Scientist: The target is an L,D-TPase catalytic domain-containing protein from Bacillales, with this sequence: MFALLLIFLLPSGAHAASGQKLDSKYTRYAQFIVIDKSSNKLMYYEKGKLIKSFSVATGKKPSYTPEGLFKIHEKVKNRPYYKERIKGGDPRNPLGARWLGINVKINGKASYAYAIHGTNNPGSIGKYVSAGCIRMHNKDVIWLYDRVKMSTPVLIQK

The starting minibinder is: QEEKLTEEEKLYLAFILYFAIRYHLREGNEEKAKLLADLYDLIDDKKFGKKSFEKVKKIAKKLITEEQYEKLKEEAKKIE

Backbone model:
Amino acid sequence: MFALLLIFLLPSGAHAASGQKLDSKYTRYAQFIVIDKSSNKLMYYEKGKLIKSFSVATGKKPSYTPEGLFKIHEKVKNRPYYKERIKGGDPRNPLGARWLGINVKINGKASYAYAIHGTNNPGSIGKYVSAGCIRMHNKDVIWLYDRVKMSTPVLIQK
Amino acid sequence: QEEKLTEEEKLYLAFILYFAIRYHLREGNEEKAKLLADLYDLIDDKKFGKKSFEKVKKIAKKLITEEQYEKLKEEAKKIE
């Protein structure tokens, strides 16, 4: 669903405090996420106000993490990792504490391989090292998970 | 047997729910996917016992067929 015509502004203090202004066409959303691949940052907004910014890891090559406007379509605590048969919550699990799946489409076809998720390798945060997903420190993705609702828009940009 | 639930059995339920969620997302059944995700969260609840485990497993199996589960399982082996 394409949201239109939300012009409502941040509270005055939020405008003065923000160094990252959300495009006005997106300020109508109660929640909005921007992932900036060039800086490896995830910015979380509420009604156009920047609430928090986080360091992330993204794809090893720019094309690995597709650009576009997507939405959260899956939320899982302690996602199991099937390939290695590692249960959720295990320190060895590379997906970390939370999984926020995003509805990336490749050539018009939905892919379910993409998410914002935690990690078992915090040293990777800030680097271009993933196969395409957006990694966060576990404490950060827990914070985000606890607030973000299904269908929250996610803009991935260069 | 009368043994306690093994780690493998618990992991099996988690995977059934996880793959059922993915199936319904692909089919556009967002409400079913959300309900299944809520059930998945119950597995990690401290009060989740064997009776709840059996009930949740039964619900999950009504929402994904064995064929659908096996197909998604094979896909996961290739991606992960």

Colleague: All the structures and binding effects here are predicted rather than measured, and they may be mistaken.

Scientist: How would Glu30 to Tyr, in the binder's second helix, change its engagement with the target?

Colleague: It is predicted to weaken engagement. Glu30 has no lasting contact with the target, and the variant cannot be placed reliably, so the contacts offer no explanation. The starting design remains the parent, the one we build on.

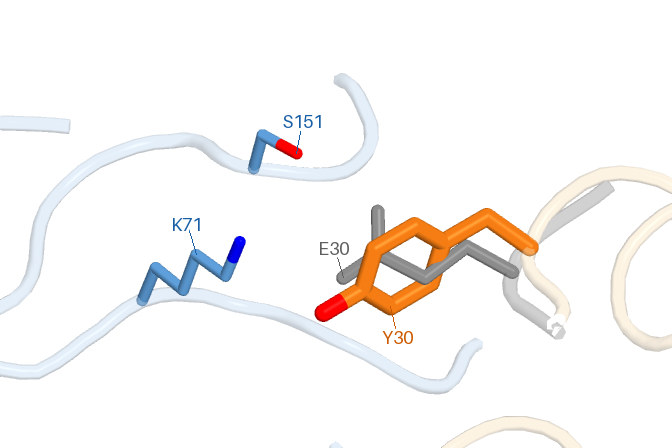
Binder Glu30 to Tyr, overlaid on the parent's pose, with the old side chain gray, the new one orange, and target Lys71 and Ser151 blue. In every panel, a dashed line is a polar contact in that particular model; the discussion ignores those that don't recur across predictions.

Scientist: Good or bad for binding: Ile21 to Tyr, in the binder's first helix?

Colleague: Very good, by the prediction. Ile21 makes no consistent contact, whereas tyrosine lies against target Glu74 and Val76 and hydrogen-bonds to the backbone of target Lys75. Its longer reach and hydroxyl probably let it engage this strand, outweighing the lost packing between binder Arg22 and target Tyr112. This variant becomes the parent.

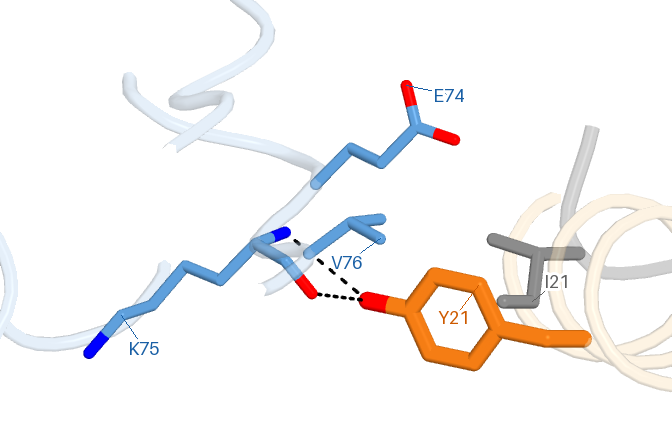
Binder Ile21 to Tyr, with target Glu74, Lys75 and Val76.

Scientist: Briefly, what does Phe15 to Tyr, in the same helix, do to binding?

Colleague: It greatly impairs predicted binding. Phe15 nestles against target Pro80, Tyr81, Tyr82 and Arg85. Tyrosine hydrogen-bonds to the target backbone there but stops packing against Tyr81 and Arg85, while binder Phe19 and Ala76 lose target Tyr82. Accommodating the hydroxyl may disturb the surrounding fit.

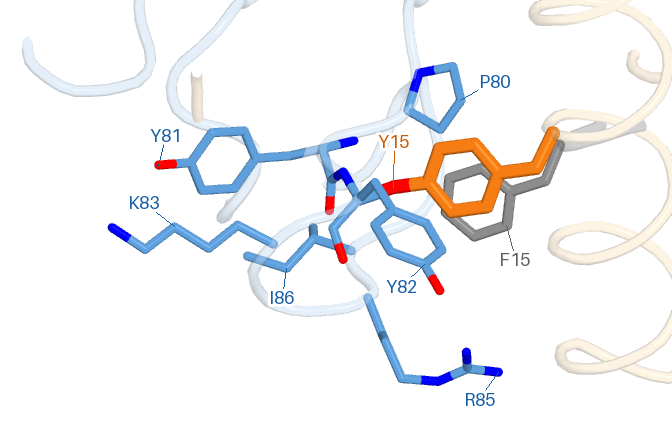
Binder Phe15 to Tyr, with target Pro80, Tyr81, Tyr82 and Arg85.

Scientist: How would Glu80 to Gly, at the binder's tail end, change engagement?

Colleague: It leaves modelled engagement about unchanged, so the parent stays. Glu80 forms a salt bridge with target Arg79, plus packing and hydrogen bonds along target Tyr81 to Lys83. Glycine has no side chain, but its backbone hydrogen-bonds to target Arg79 and Tyr82, which may compensate.

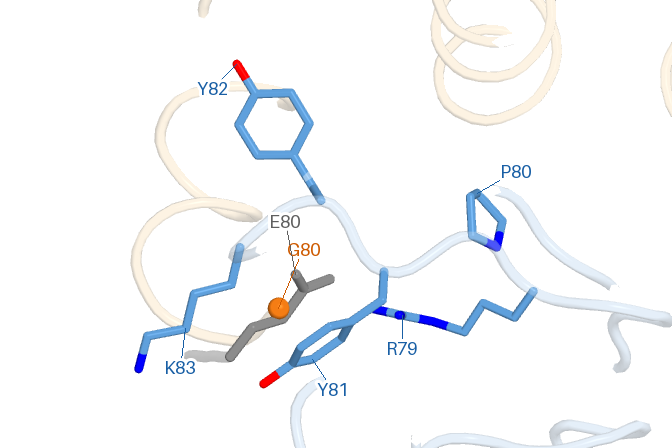
Binder Glu80 to Gly, with target Arg79 through Lys83.

Scientist: Is Phe19 to Trp, in the binder's first helix, good or bad?

Colleague: Very bad for predicted binding. Phe19 rests against target Tyr82. The larger ring may not fit there, but the variant's placement is too uncertain to tell.

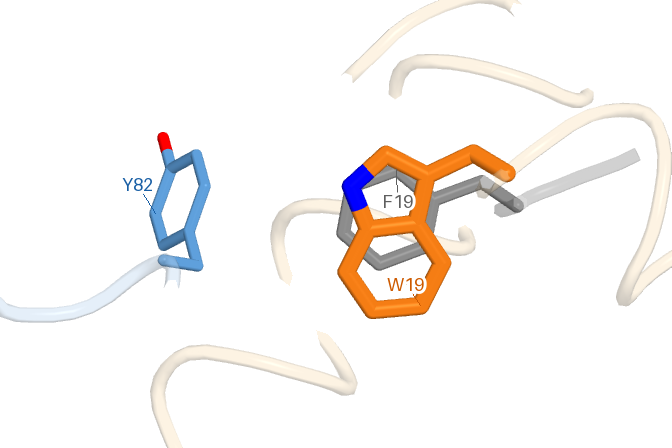
Binder Phe19 to Trp, with target Tyr82.

Scientist: In brief, Leu25 to Lys, further along that helix?

Colleague: It sharply impairs computed binding. Leu25 sits against target Glu74 and Met150, while lysine holds on to neither, despite the glutamate's opposite charge. This spot seems to reward nonpolar packing over a flexible, charged side chain.

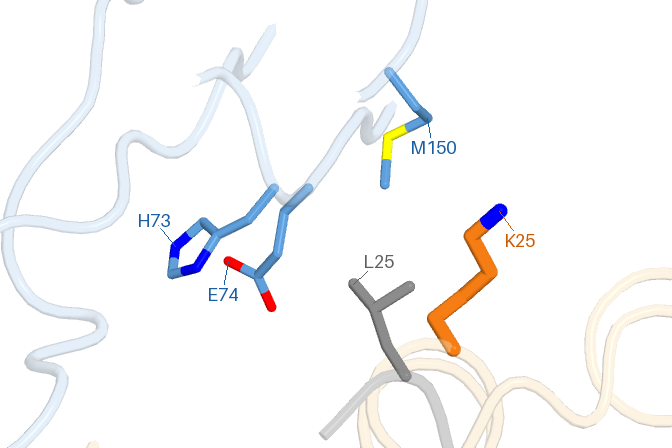
Binder Leu25 to Lys, with target His73, Glu74 and Met150.

Scientist: How would Ile79 to Leu, in the binder's fourth helix, affect engagement?

Colleague: Engagement is expected to stay about the same. Both side chains touch target Ala113, which suggests that this small hydrophobic contact tolerates either branching pattern. The parent keeps Ile79.

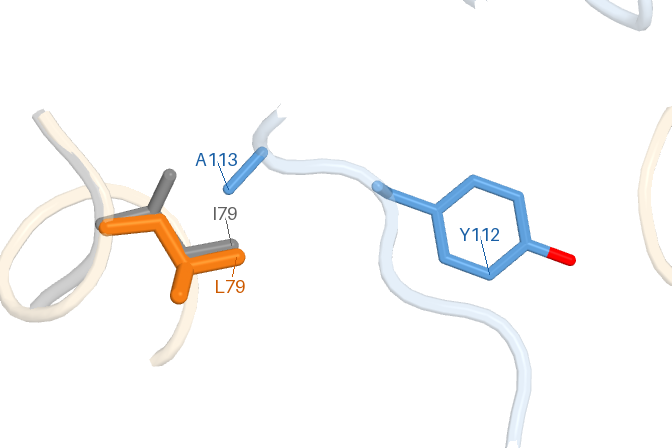
Binder Ile79 to Leu, with target Tyr112 and Ala113.

Scientist: Good or bad: Glu80 to Gln, in the binder's tail?

Colleague: Bad, the prediction says. The residue leaves the target loop from Arg79 to Lys83 and settles against target Ala113 and Tyr114, with a backbone hydrogen bond to Ala113. Glycine also removes the charge and is tolerated, so leaving the loop is a likelier cause than losing the salt bridge alone.

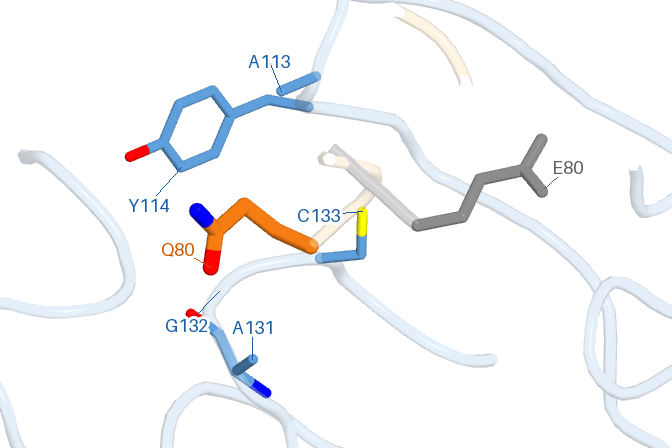
Binder Glu80 to Gln, with the parent overlaid on the new pose, beside target Ala113, Tyr114 and Ala131 through Cys133.

Scientist: Briefly, Arg26 to Lys, in the binder's first helix?

Colleague: It severely impairs predicted binding. Both residues lean on target Tyr112, so the contacts don't explain the drop. Arginine's flat guanidinium group may suit the aromatic ring better, and keeping the positive charge is apparently not enough.

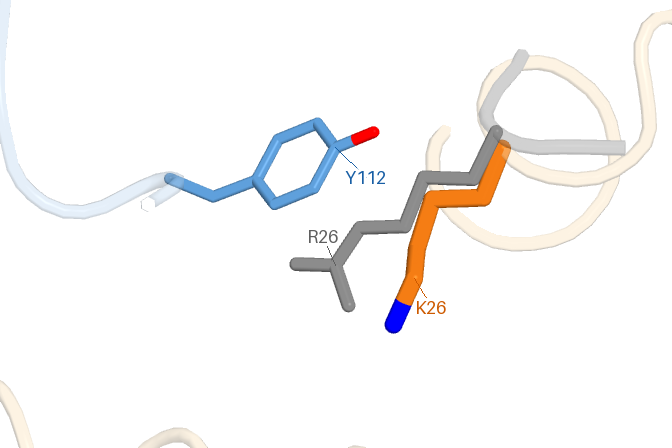
Binder Arg26 to Lys, with target Tyr112.

Scientist: How would Lys73 to Val, in the binder's fourth helix, change engagement?

Colleague: It weakens modelled engagement. Valine touches target Tyr82 as lysine does, but binder Ala76 loses its contact with that ring. Valine is short, branched and less comfortable in a helix, so it may alter how this one meets the target.

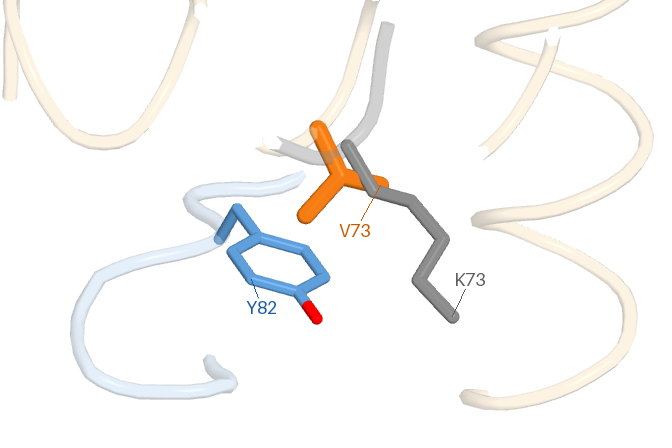
Binder Lys73 to Val, with target Tyr82.

Scientist: Good or bad for binding: the binder's Glu80 to Trp?

Colleague: It is predicted to be very bad. Glutamate lies along the target loop around Tyr82, but with tryptophan no dependable arrangement of the complex emerges. The bulky ring might keep the tail from settling there, though that is a guess.

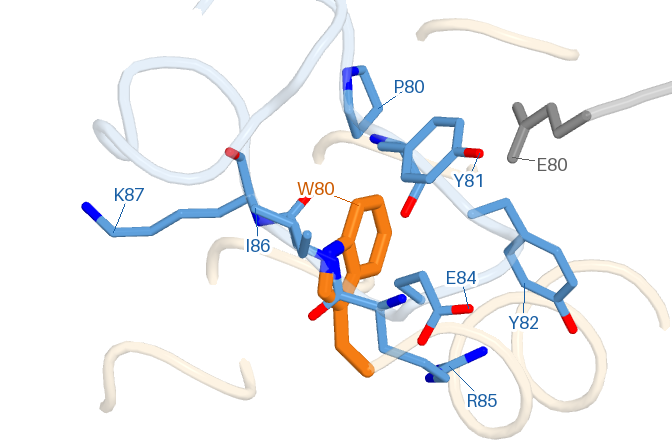
Binder Glu80 to Trp, overlaid on the parent's pose, with target Pro80 through Tyr82 and Glu84 through Lys87.

Scientist: In short, what does Asp44 to Asn do, in the binder's second helix?

Colleague: It improves predicted binding, and this variant becomes the parent. Neither residue is in regular contact with the target, and binder Glu7 loses its packing against target Lys87, so the contacts don't account for the gain. Removing a negative charge may help indirectly.

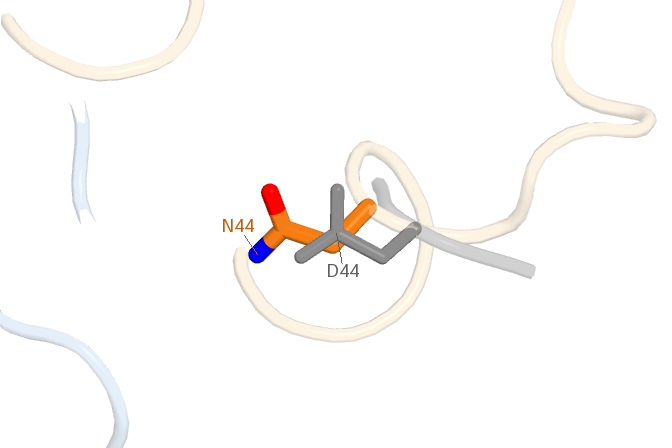
Binder Asp44 to Asn, with no target residue near enough to draw.

Scientist: How would Phe15 to Trp, in the binder's first helix, change engagement?

Colleague: It is expected to weaken it greatly. Tryptophan still meets target Pro80, Tyr81 and Tyr82 but loses target Arg85. Taken with the tyrosine variant, this suggests a site closely matched to phenylalanine, with little tolerance for extra bulk or polarity.

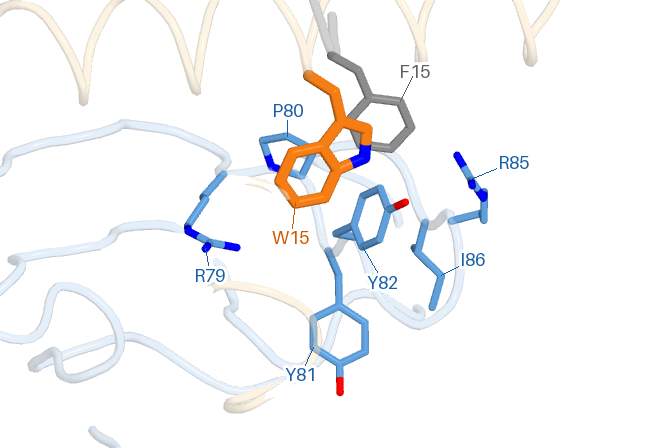
Binder Phe15 to Trp, with target Pro80, Tyr81, Tyr82 and Arg85.

Scientist: Is Lys73 to Tyr, in the binder's fourth helix, good or bad?

Colleague: Very bad for computed binding. The contact with target Tyr82 persists, but binder Lys77 loses that ring, binder Phe15 loses target Tyr81, and binder Tyr18 loses target Pro80. As with valine, the replacement seems to unsettle other contacts that lysine's slender chain allows.

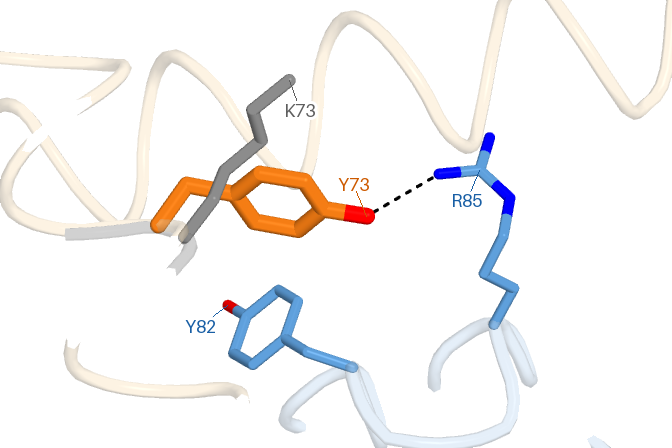
Binder Lys73 to Tyr, with target Tyr82 and Arg85.

Scientist: Briefly, Tyr40 to His, in the binder's second helix?

Colleague: It improves modelled binding. Tyr40 touches target Asn78 and Pro80 and hydrogen-bonds to the Asn78 backbone, while histidine bonds to the backbone of target Lys77 instead. Binder Ala14 now reaches target Pro80, and binder Glu7 again lies against target Lys87. The smaller ring may let the first helix sit closer. This variant is the new parent.

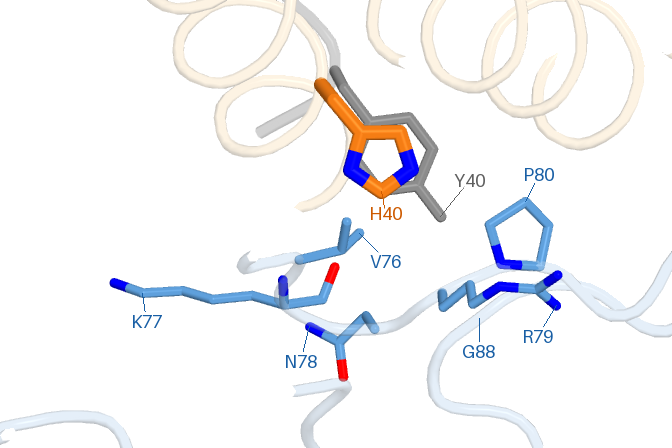
Binder Tyr40 to His, with target Val76 through Pro80.

Scientist: On this parent, how would Glu80 to Gly change engagement?

Colleague: Predicted engagement is again about unchanged, and Glu80 stays. Glycine trades the salt bridge and side-chain packing for backbone hydrogen bonds to target Arg79 and Tyr82. That supports the idea that the tail mainly needs to remain on this loop.

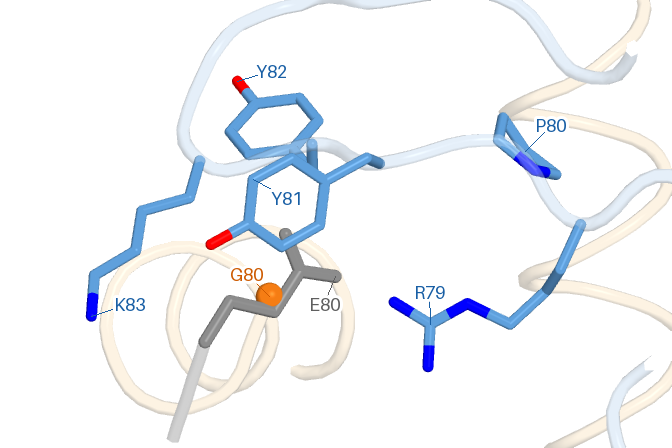
Binder Glu80 to Gly, with target Arg79 through Lys83.

Scientist: Good or bad: Glu7 to Leu, early in the binder's first helix?

Colleague: Neither, according to the prediction, so the mutation isn't kept. Glu7 forms a salt bridge with target Lys87, which leucine only grazes. The bridge probably adds little, as is common for charge pairs exposed to water.

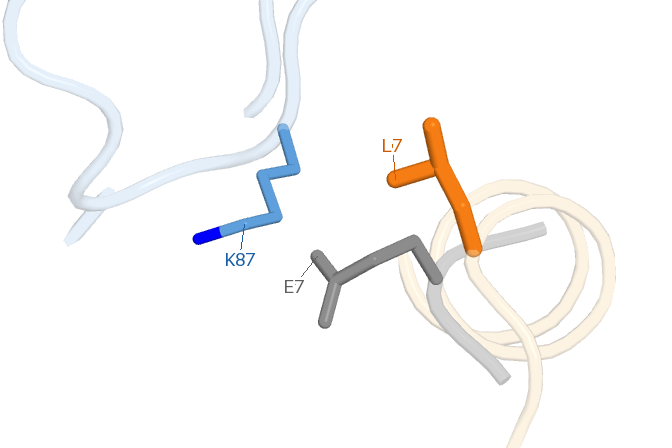
Binder Glu7 to Leu, with target Lys87.

Scientist: In brief, Arg26 to Glu, in that same helix?

Colleague: It impairs predicted binding. Glutamate still touches target Tyr112, but binder Arg22 loses its salt bridge to target Glu74 and its hydrogen bond to the Tyr112 backbone. The new negative charge, one turn away, may draw Arg22 off the target. Binder Tyr18 gains a hydrogen bond to target Glu74, apparently without making up the loss.

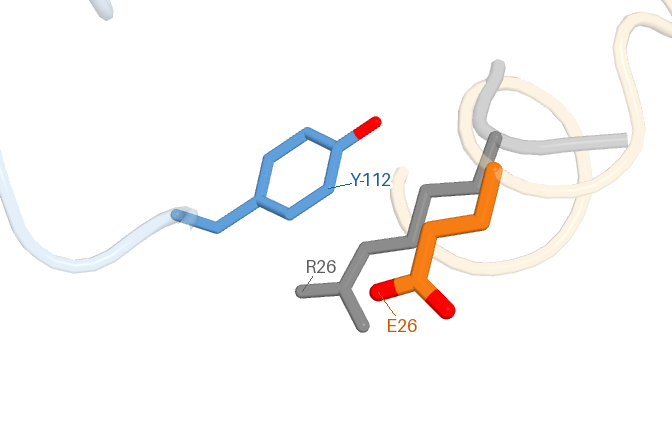
Binder Arg26 to Glu, with target Tyr112.

Scientist: How would the binder's Arg26 to Ile change engagement?

Colleague: It weakens computed engagement. Isoleucine keeps the contact with target Tyr112, and binder Tyr18 again bonds to target Glu74. However, binder Ala76 and Glu80 lose packing against target Tyr82, and Glu80 also against target Lys83. Every replacement here touches Tyr112 yet fares worse, which suggests that something particular to arginine matters.

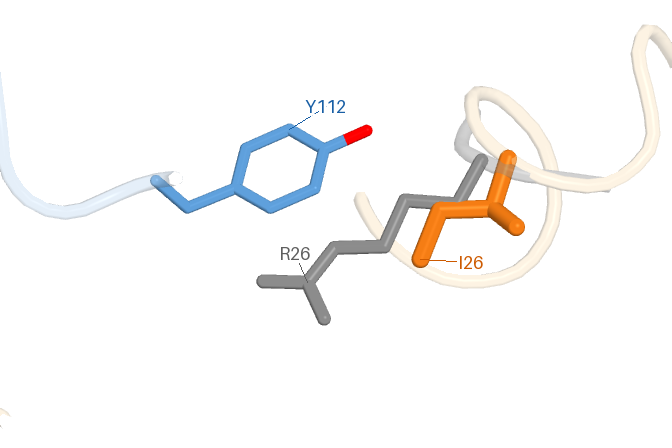
Binder Arg26 to Ile, with target Tyr112.

Scientist: Which design comes out best overall?

Colleague: The one carrying Ile21 to Tyr, Asp44 to Asn and Tyr40 to His. It is predicted to bind far better than the starting design, and its interface is modelled with confidence. Its sequence is: QEEKLTEEEKLYLAFILYFAYRYHLREGNEEKAKLLADLHDLINDKKFGKKSFEKVKKIAKKLITEEQYEKLKEEAKKIE

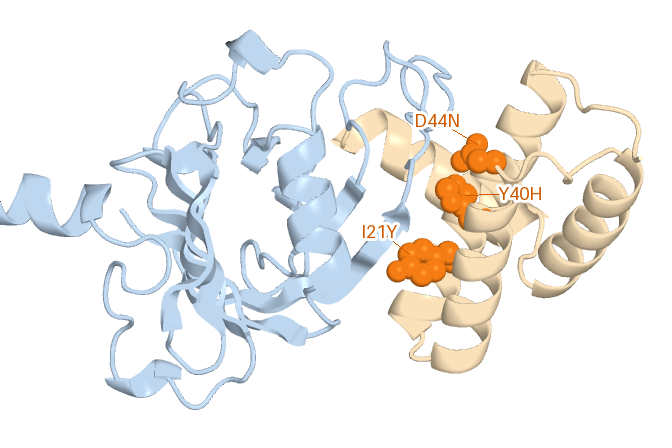
The whole final complex, with the target pale blue, the binder pale orange, and the side chains that differ from the start as orange spheres.

Scientist: So what does this target want from a binder?

Colleague: The predictions favor a close fit around the target loop from Arg79 to Arg85, especially Pro80 and Tyr82. On the binder, that means phenylalanine at 15 and 19 and a slender lysine at 73. Binder Tyr18, Ala76 and Lys77 also line this loop, though no variant tests them.

Along the target strand from Glu74 to Lys77, they favor rings that can hydrogen-bond to the backbone, as binder Tyr21 and His40 do, with nonpolar Leu25 against target Glu74 and Met150. They also prefer arginine at binder position 26, facing target Tyr112, and neutral asparagine over aspartate at 44. Binder positions 7 and 79 tolerate leucine, and 80 accepts glutamate or glycine, both of which keep the tail on the target loop.

The mutations to avoid, by these predictions, are larger or more polar rings at binder positions 15 and 19, lysine at 25, replacements for Arg26, valine or tyrosine at 73, and glutamine or tryptophan at 80. Even conservative swaps can be costly where the binder already fits, while the large predicted gain comes from giving an idle position the reach to meet the target's backbone.